# Reviewing an antibody Fv against the chaperone NapD

A glutamate on a strand of NapD, a chaperone from Cereibacter, drew two arginines from the starting antibody Fv. Next to it lay a helix presenting a methionine and other nonpolar side chains.

Target: MREPEAHISSAILRVRPGEEAAVVRRVMAVPGCEVAAAGEGRLVVLIETESRGATGAALTELTLLEGVHSACMVYEQVEALKTLGEKA

Starting design: VH: EVQLEESGPELVKPGASVKISCKASGYTFTSSRMNWLRQKPGQGLEWIGWVVLGATEYNEKFKDKATLTADTSSSIVYMHLSSLTSDDNAVYFCTRTSKIRSVDYWGEGTLLTVSS VL: DILMTQTPLSLPVSLGDQASISCRSSQSLLYSNGNNYLEWYLQKPGQSPTLLIYKGSNRYSGVPDRFSGSGSGTDFTLKISRVEAEDLGVYYCFQNFPSTSTFGAGTKLEVK

The predicted pose of the binder on its target:
Amino acid sequence: MREPEAHISSAILRVRPGEEAAVVRRVMAVPGCEVAAAGEGRLVVLIETESRGATGAALTELTLLEGVHSACMVYEQVEALKTLGEKA
Amino acid sequence: EVQLEESGPELVKPGASVKISCKASGYTFTSSRMNWLRQKPGQGLEWIGWVVLGATEYNEKFKDKATLTADTSSSIVYMHLSSLTSDDNAVYFCTRTSKIRSVDYWGEGTLLTVSS
Amino acid sequence: DILMTQTPLSLPVSLGDQASISCRSSQSLLYSNGNNYLEWYLQKPGQSPTLLIYKGSNRYSGVPDRFSGSGSGTDFTLKISRVEAEDLGVYYCFQNFPSTSTFGAGTKLEVK
Repeated sequence: MREPEAHISSAILRVRPGEEAAVVRRVMAVPGCEVAAAGEGRLVVLIETESRGATGAALTELTLLEGVHSACMVYEQVEALKTLGEKA
Repeated sequence: EVQLEESGPELVKPGASVKISCKASGYTFTSSRMNWLRQKPGQGLEWIGWVVLGATEYNEKFKDKATLTADTSSSIVYMHLSSLTSDDNAVYFCTRTSKIRSVDYWGEGTLLTVSS
Repeated sequence: DILMTQTPLSLPVSLGDQASISCRSSQSLLYSNGNNYLEWYLQKPGQSPTLLIYKGSNRYSGVPDRFSGSGSGTDFTLKISRVEAEDLGVYYCFQNFPSTSTFGAGTKLEVK
């Protein structure tokens, strides 16, 4: 059995300039996704999943959102779930 | 050392409006979803809504009562409450939602008193 | 809207007892990524609430190991193995799924 993990990724979504806020709302409705930055037709989206396969599925879901032209993963980190709330 | 510093207590008359502020420090302001909540005397917590990067979402109960805005250059979130009545007497908290979608920091609360 | 039902609403205990608080949601809080978007908060008298448990079962930094969260989907439990005086206050469950949020009504943990 696998131990529980968090796959933390970031992606850049390309959207029509001026529509960022509407797309932010749609991204926020995708569980595991948060928007970290928006502007000039781009969103930086943080994606938390349990596996690389689930990360791929989340990216696909993001590309299918109304107003999203593309989504490109730019970073991935894997971390055990129980350590996300712990201090170093 | 994340800090959420709310504006001070407000005493207002029925029918008035008020704008409560929350100054954030100790983190990258735009990277976190900011919330407003309220707690009426002796009662539980109610989520009002959030704001992040120009987007907002509201509890349906508060859509005609509250308006949330943010000034990213000063790292301040605002909540405008309109048409106040004694039903709006409460402590109002600003909070931060972390990247793990948990509310991890809370302001001290702003006491709002609407005099009858 | 997702309804969050806490039981009991008041839980009188003797110090040193085990306490157990239930939270049920009207919809599943388990997403396909394997996470339950359910949190537990403690509000001590005269203070702002503080985070205890996130994602159903993970203790937040600095939370003593006598606190444990369990459950999945629609049914969640917070347990305190040995209640201390500093644990007294009101406990809230909170859902953050998908884009809106709801608190439970709260459970007051108090001395008998």

All structures and binding effects here were computed, and none was measured. Numbering is sequential along each chain. Binder residues carry VH or VL, and unprefixed residues belong to NapD. Each mutant was made from, and compared with, the best design so far, called the parent.

At the start, VH R33 and VH R101 formed salt bridges with that glutamate, E34. CDR-H2 covered the helix at V24, R25 and M28, while VL spanned A29 to G32, E48 to E50, and the region around G85.

## VH S31V + VL N33H

VH S31, in CDR-H1, only grazed V35 and A36. VL N33, in CDR-L1, rested on T49 and shared a backbone hydrogen bond with E50.

The mutant was expected to enhance affinity and became the parent. The valine packed against A36 and A37. The histidine kept the old contacts, hydrogen-bonded to the P31 backbone and reached P31, A54 and A58. Both probably covered nonpolar surface better, though their contributions were not separated.

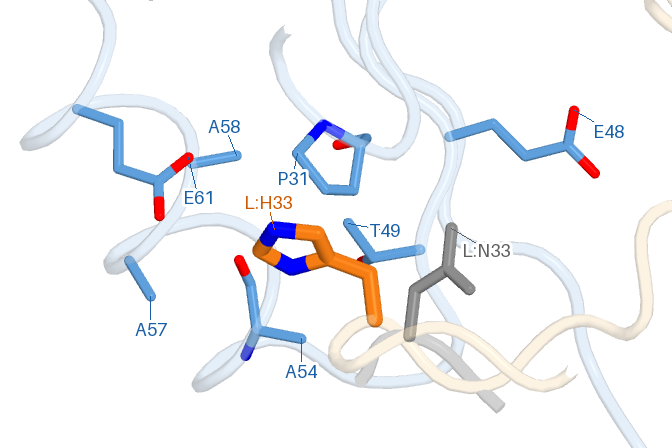
VL N33H near P31, T49, A54 and A58, with the old side chain gray, the new one orange and target residues blue. Here and below, any dashes link polar atoms that lie close in one sampled model; the discussion ignores those that don't recur across predictions.

## VL K55V + VL Y60L

In CDR-L2, VL K55 made a salt bridge with E48, and VL Y60 lay against G85.

This pair ranked far worse, and the complex could not be modelled with confidence. Valine cannot pair with a carboxylate and leucine lacks tyrosine's flat face, so either loss may have mattered.

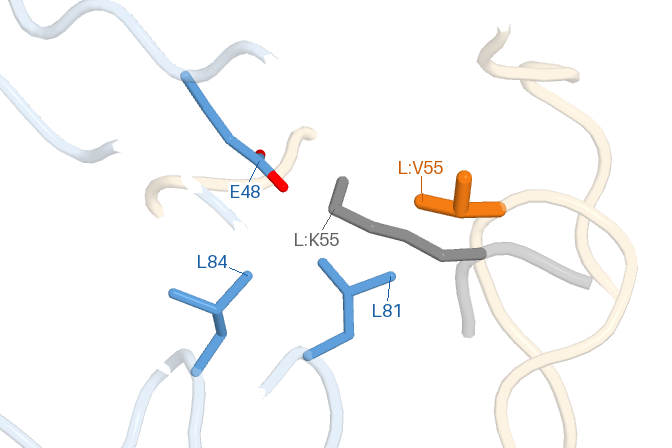
VL K55V with E48, L81 and L84.

## VH V31S + VH R101G

VH V31 covered A36 and A37, while VH R101, in CDR-H3, leaned on E34.

Predicted affinity fell sharply, and no reliable binding mode emerged. Serine had been tolerated in the starting design, which casts suspicion on the glycine without proving the case. It removed a positive charge beside E34 and may have loosened the loop.

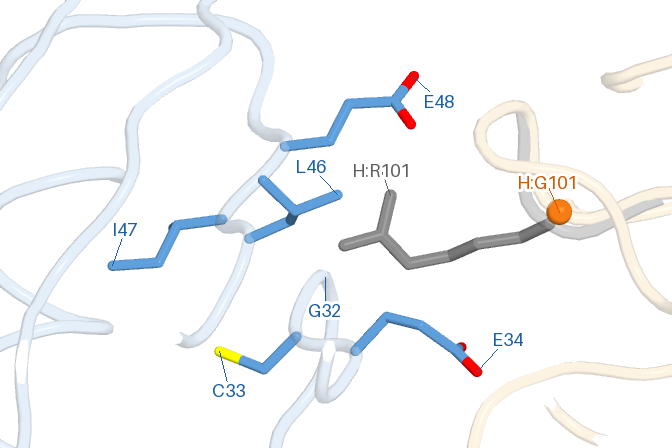
VH R101G laid onto the parent's pose, near E34, L46 and E48.

## VH V31Y + VH T56Y

VH V31 sat on A36 and A37, and the backbone of VH T56, in CDR-H2, hydrogen-bonded to R25.

The double tyrosine mutant ranked far below the parent, with its placement uncertain. A ring may have been too bulky against the alanines, or may have disturbed CDR-H2.

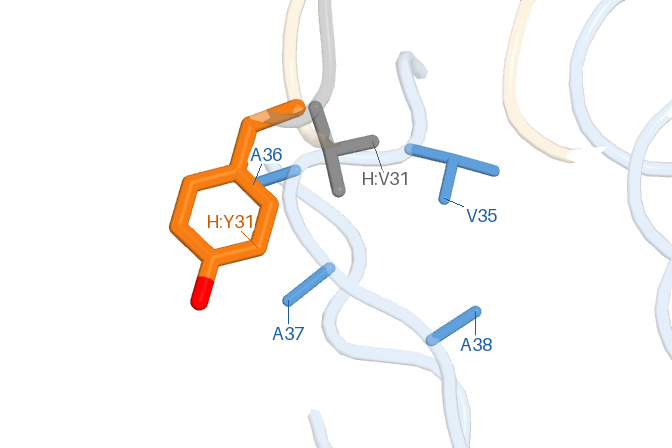
VH V31Y beside the strand from V35 to A38.

## VH V52S + VL H33R

VH V52, in CDR-H2, brushed V24 and M28. VL H33 touched P31, T49, A54 and A58 and hydrogen-bonded to the backbones of P31 and E50.

The ranking was essentially unchanged, so the parent stayed. The serine remained as marginal as the valine. The arginine gained a salt bridge with E61 but gave up T49 and E50, and VL Y54 lost backbone hydrogen bonds to L84 and G85. Gains and losses plausibly cancelled.

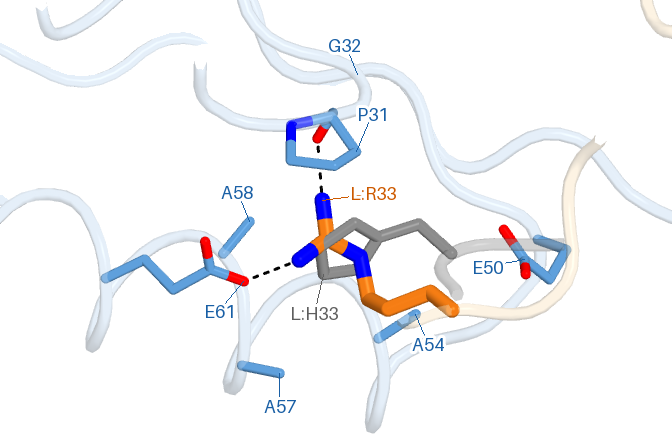
VL H33R among P31, E50, A54, A58 and E61.

## VH T56I + VH D104L

VH T56 held R25 through its backbone, whereas VH D104, in CDR-H3, had no lasting contact with NapD.

These mutations were expected to reduce affinity, and the pose was unreliable. Neither old side chain had a clear partner on the target, so the contacts do not explain the decline.

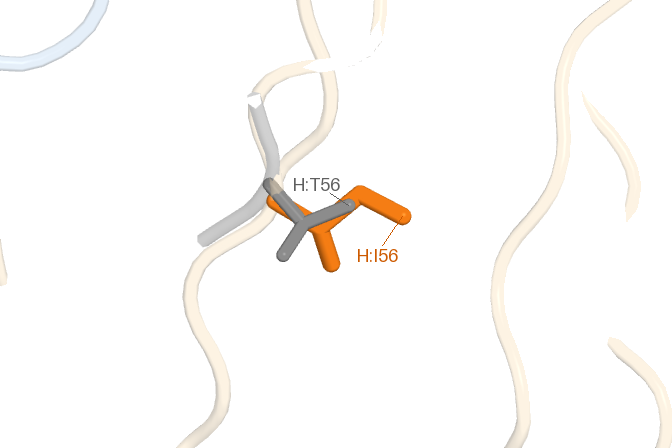
VH T56I, with no target residue close enough to be drawn.

## VH A55Y + VL S61D

VH A55, in CDR-H2, fitted against A21, V24 and R25 on the helix. VL S61, in CDR-L2, touched E86.

The result ranked far worse and gave no trustworthy complex. Tyrosine probably overfilled the space at the helix, and aspartate may have been repelled by E86.

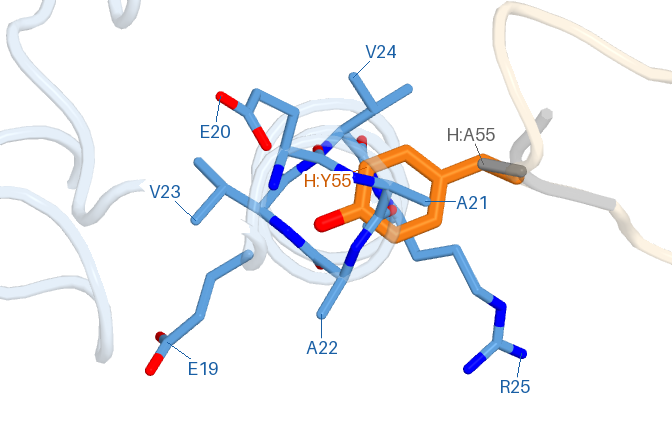
VH A55Y laid onto the parent's pose, near A21, V24 and R25.

## VH V52I + VH S102L

VH V52 was barely within reach of V24 and M28, and VH S102, in CDR-H3, made no steady contact.

The mutant ranked better and replaced the parent. The isoleucine packed against M28 and V35, while the leucine just reached G85. VH W50 gained contact with R25, although VL H33 lost T49 and its hydrogen bond to P31. Fuller nonpolar packing may have helped, but neither mutation was tested alone.

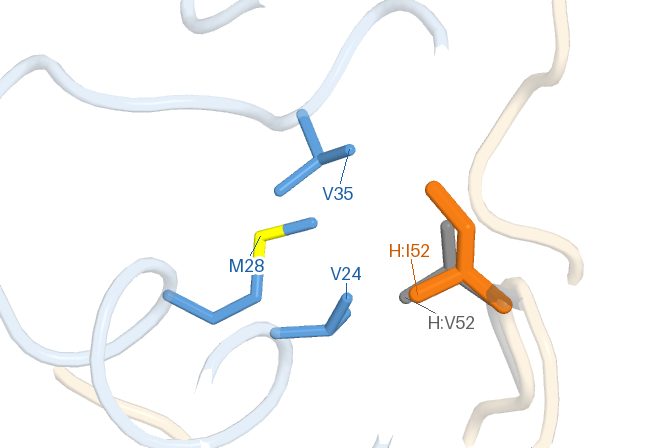
VH V52I with V24, M28 and V35.

## VH A55L + VL Y37G

VH A55 still nestled against A21, V24 and R25. VL Y37, in CDR-L1, hydrogen-bonded to the G32 backbone.

A large reduction in affinity was predicted, with no dependable pose. As with tyrosine earlier, a larger residue may not have fitted against the helix. The glycine also removed the side chain that reached G32, an equally possible cause.

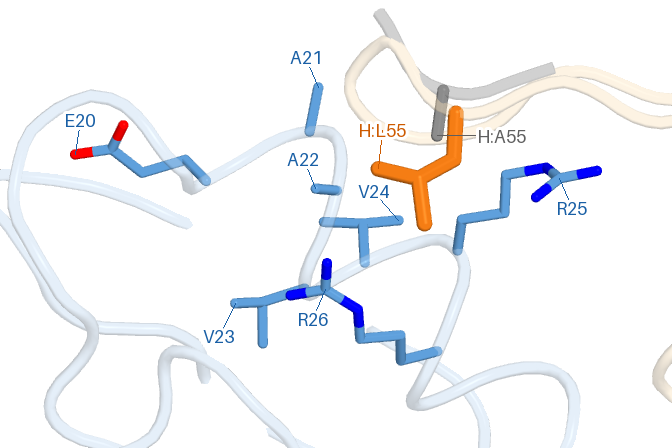
VH A55L laid onto the parent's pose, near A21, V24 and R25.

## VH R33L + VL Y54W

VH R33, in CDR-H1, packed against M28 and paired with E34. The framework residue VL Y54 touched L84 and G85 and hydrogen-bonded to the backbones of L81, K82, L84 and G85.

This mutant ranked worse. The leucine kept M28 but could not pair with E34, and VH R101 lost its salt bridge there too. The tryptophan lay against L81, L84 and G85 without hydrogen bonds. Nonpolar contact apparently did not compensate for the combined polar losses.

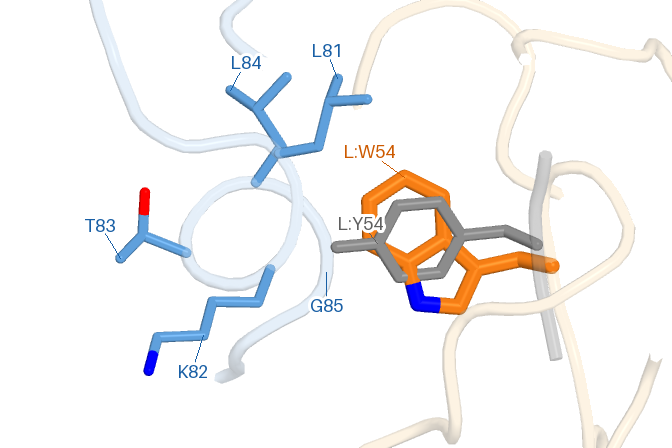
VL Y54W beside the stretch from L81 to G85.

## VL Y54V + VL Y60R

VL Y54 made those same backbone hydrogen bonds, and VL Y60 rested on G85.

Predicted affinity held about level, and the parent was retained. The valine scarcely reached L81, but the arginine hydrogen-bonded to the L81 and L84 backbones and formed a salt bridge with E86. It seems to have taken over the polar role of VL Y54.

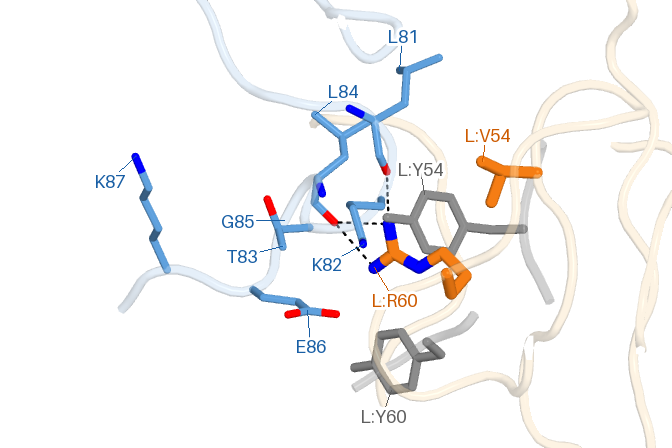
VL Y54V + VL Y60R with L81, L84, G85 and E86.

## VH I52V + VH D104F

VH I52 packed against M28 and V35, and VH D104 still had no stable partner on the target.

The pair was expected to enhance affinity and was carried forward. The restored valine touched V24, and the phenylalanine made no steady contact. Nearby, VH S98 gained a hydrogen bond to E34 and VH I100 reached I8 and C33, while VH R33 lost its salt bridge. CDR-H3 may have settled differently against the strands, an indirect effect that could not be assigned to either mutation.

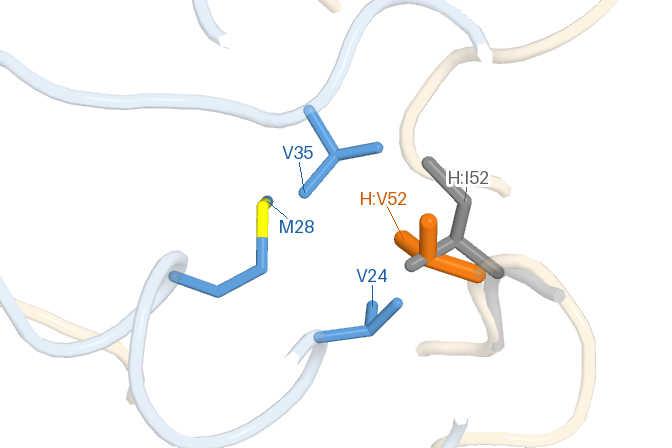
VH I52V with V24, M28 and V35.

## VH T56S + VL Y54T

VH T56 kept its backbone hydrogen bond to R25, but VL Y54 now only skimmed G85.

The mutant ranked worse than its parent. The serine preserved the bond to R25, the threonine had no steady contact, and VL H33 even gained contacts with P31, T49 and A58. These changes offer little explanation for the drop.

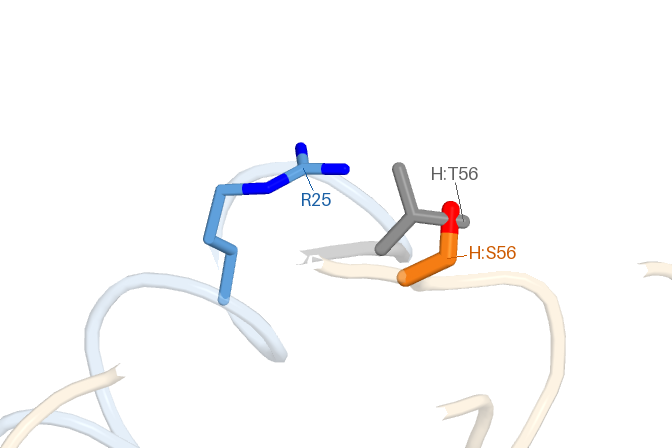
VH T56S with R25.

## VH V31I + VH I100M

VH V31 covered A36 and A37. VH I100, in CDR-H3, packed against I8, C33, E34, L46, I47 and E48, and its backbone hydrogen-bonded to E34.

Though chemically conservative, the mutations were expected to reduce affinity greatly. The new isoleucine only grazed A36, the methionine retained just L46 and E48, and VL Y37 lost its bond to G32. Shape probably mattered as much as hydrophobicity, since flexible methionine did not reproduce the fit of branched isoleucine.

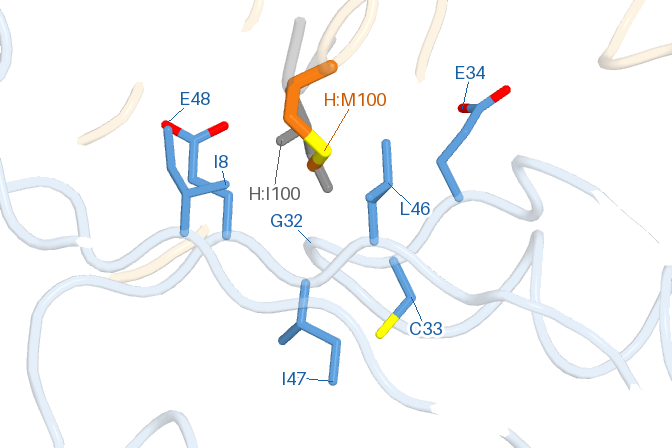
VH I100M among I8, C33, E34, L46, I47 and E48.

## VH T56N + VH L102P

VH T56 was bonded to R25 through its backbone, and VH L102 now lay against L84.

The ranking fell a long way. The asparagine kept the R25 bond, the proline touched L84 and G85, and new polar contacts appeared elsewhere. However, VH I100 lost I8 and C33, and VH V31 lost A36. Proline restricts the backbone and may have reshaped CDR-H3, though the asparagine could share the blame.

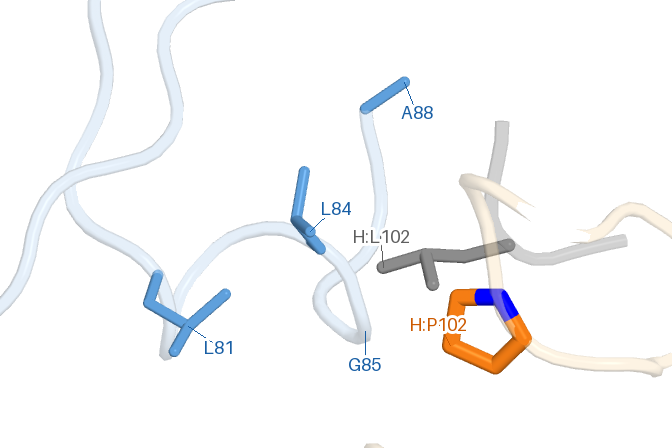
VH L102P with L81, L84, G85 and A88.

## VH K99R + VL N96T

VH K99, in CDR-H3, lightly touched E34 and E48. VL N96, in CDR-L3, had no persistent target contact.

This mutant ranked better and became the parent. The arginine only brushed E34, and the threonine made no steady contact. Elsewhere, VH R101 regained its salt bridge with E34 and VL Y31 hydrogen-bonded to the E48 backbone, while VH I100 lost its hydrogen bond to E34 and VL P98 left A29. The benefit was probably indirect.

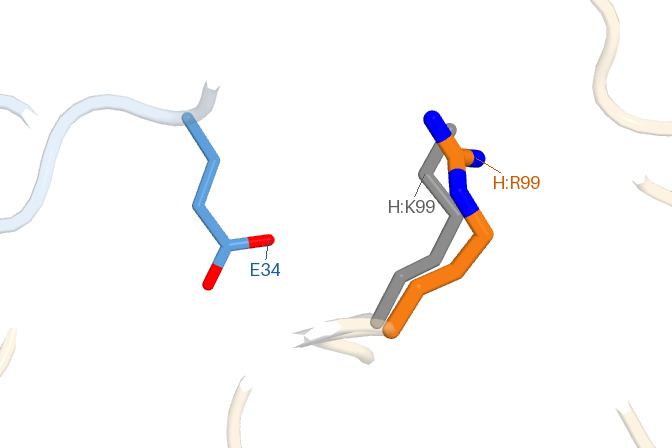
VH K99R with E34.

## The resulting design

Final design: VH: EVQLEESGPELVKPGASVKISCKASGYTFTVSRMNWLRQKPGQGLEWIGWVVLGATEYNEKFKDKATLTADTSSSIVYMHLSSLTSDDNAVYFCTRTSRIRLVFYWGEGTLLTVSS VL: DILMTQTPLSLPVSLGDQASISCRSSQSLLYSHGNNYLEWYLQKPGQSPTLLIYKGSNRYSGVPDRFSGSGSGTDFTLKISRVEAEDLGVYYCFQTFPSTSTFGAGTKLEVK

The best design carried VH S31V + K99R + S102L + D104F and VL N33H + N96T. It ranked far better than the start, and its interface was predicted with confidence.

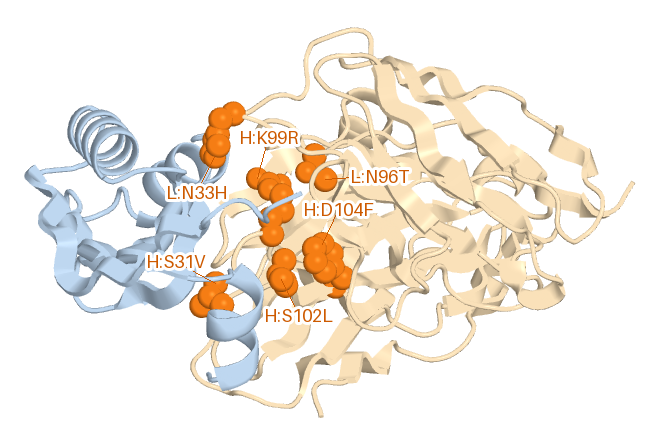
The final complex, with NapD pale blue, the Fv pale orange and side chains differing from the start as orange spheres.

## What the predictions favor against NapD

Mutations came in pairs, so preferences at single positions remain inferences.

On the strands, the predictions favored branched nonpolar residues of the right size: VH I100 against I8 and L46, and VH V31 against A36. The acidic residues suited polar partners, with VH R101 and VH S98 at E34 and VL K55 at E48.

On the helix, the preferred designs kept VH A55 small, packed VH R33, VH W50 and VH V52 around M28, and paired VH E57 with R25. At the neighboring loops, VL Y31 and VL F97 covered P31, VL Y37 hydrogen-bonded to G32, and VL H33 lay against E50. The region around G85 accepted different polar arrangements and was absent from the final contacts.

The predictions argued against enlarging VH A55 or VH V31, swapping VH I100 for methionine, putting glycine or proline into CDR-H3, and stripping the side chains of VL Y37 or VL K55. Every mutant that replaced VH T56 also ranked worse, even when its bond to R25 survived.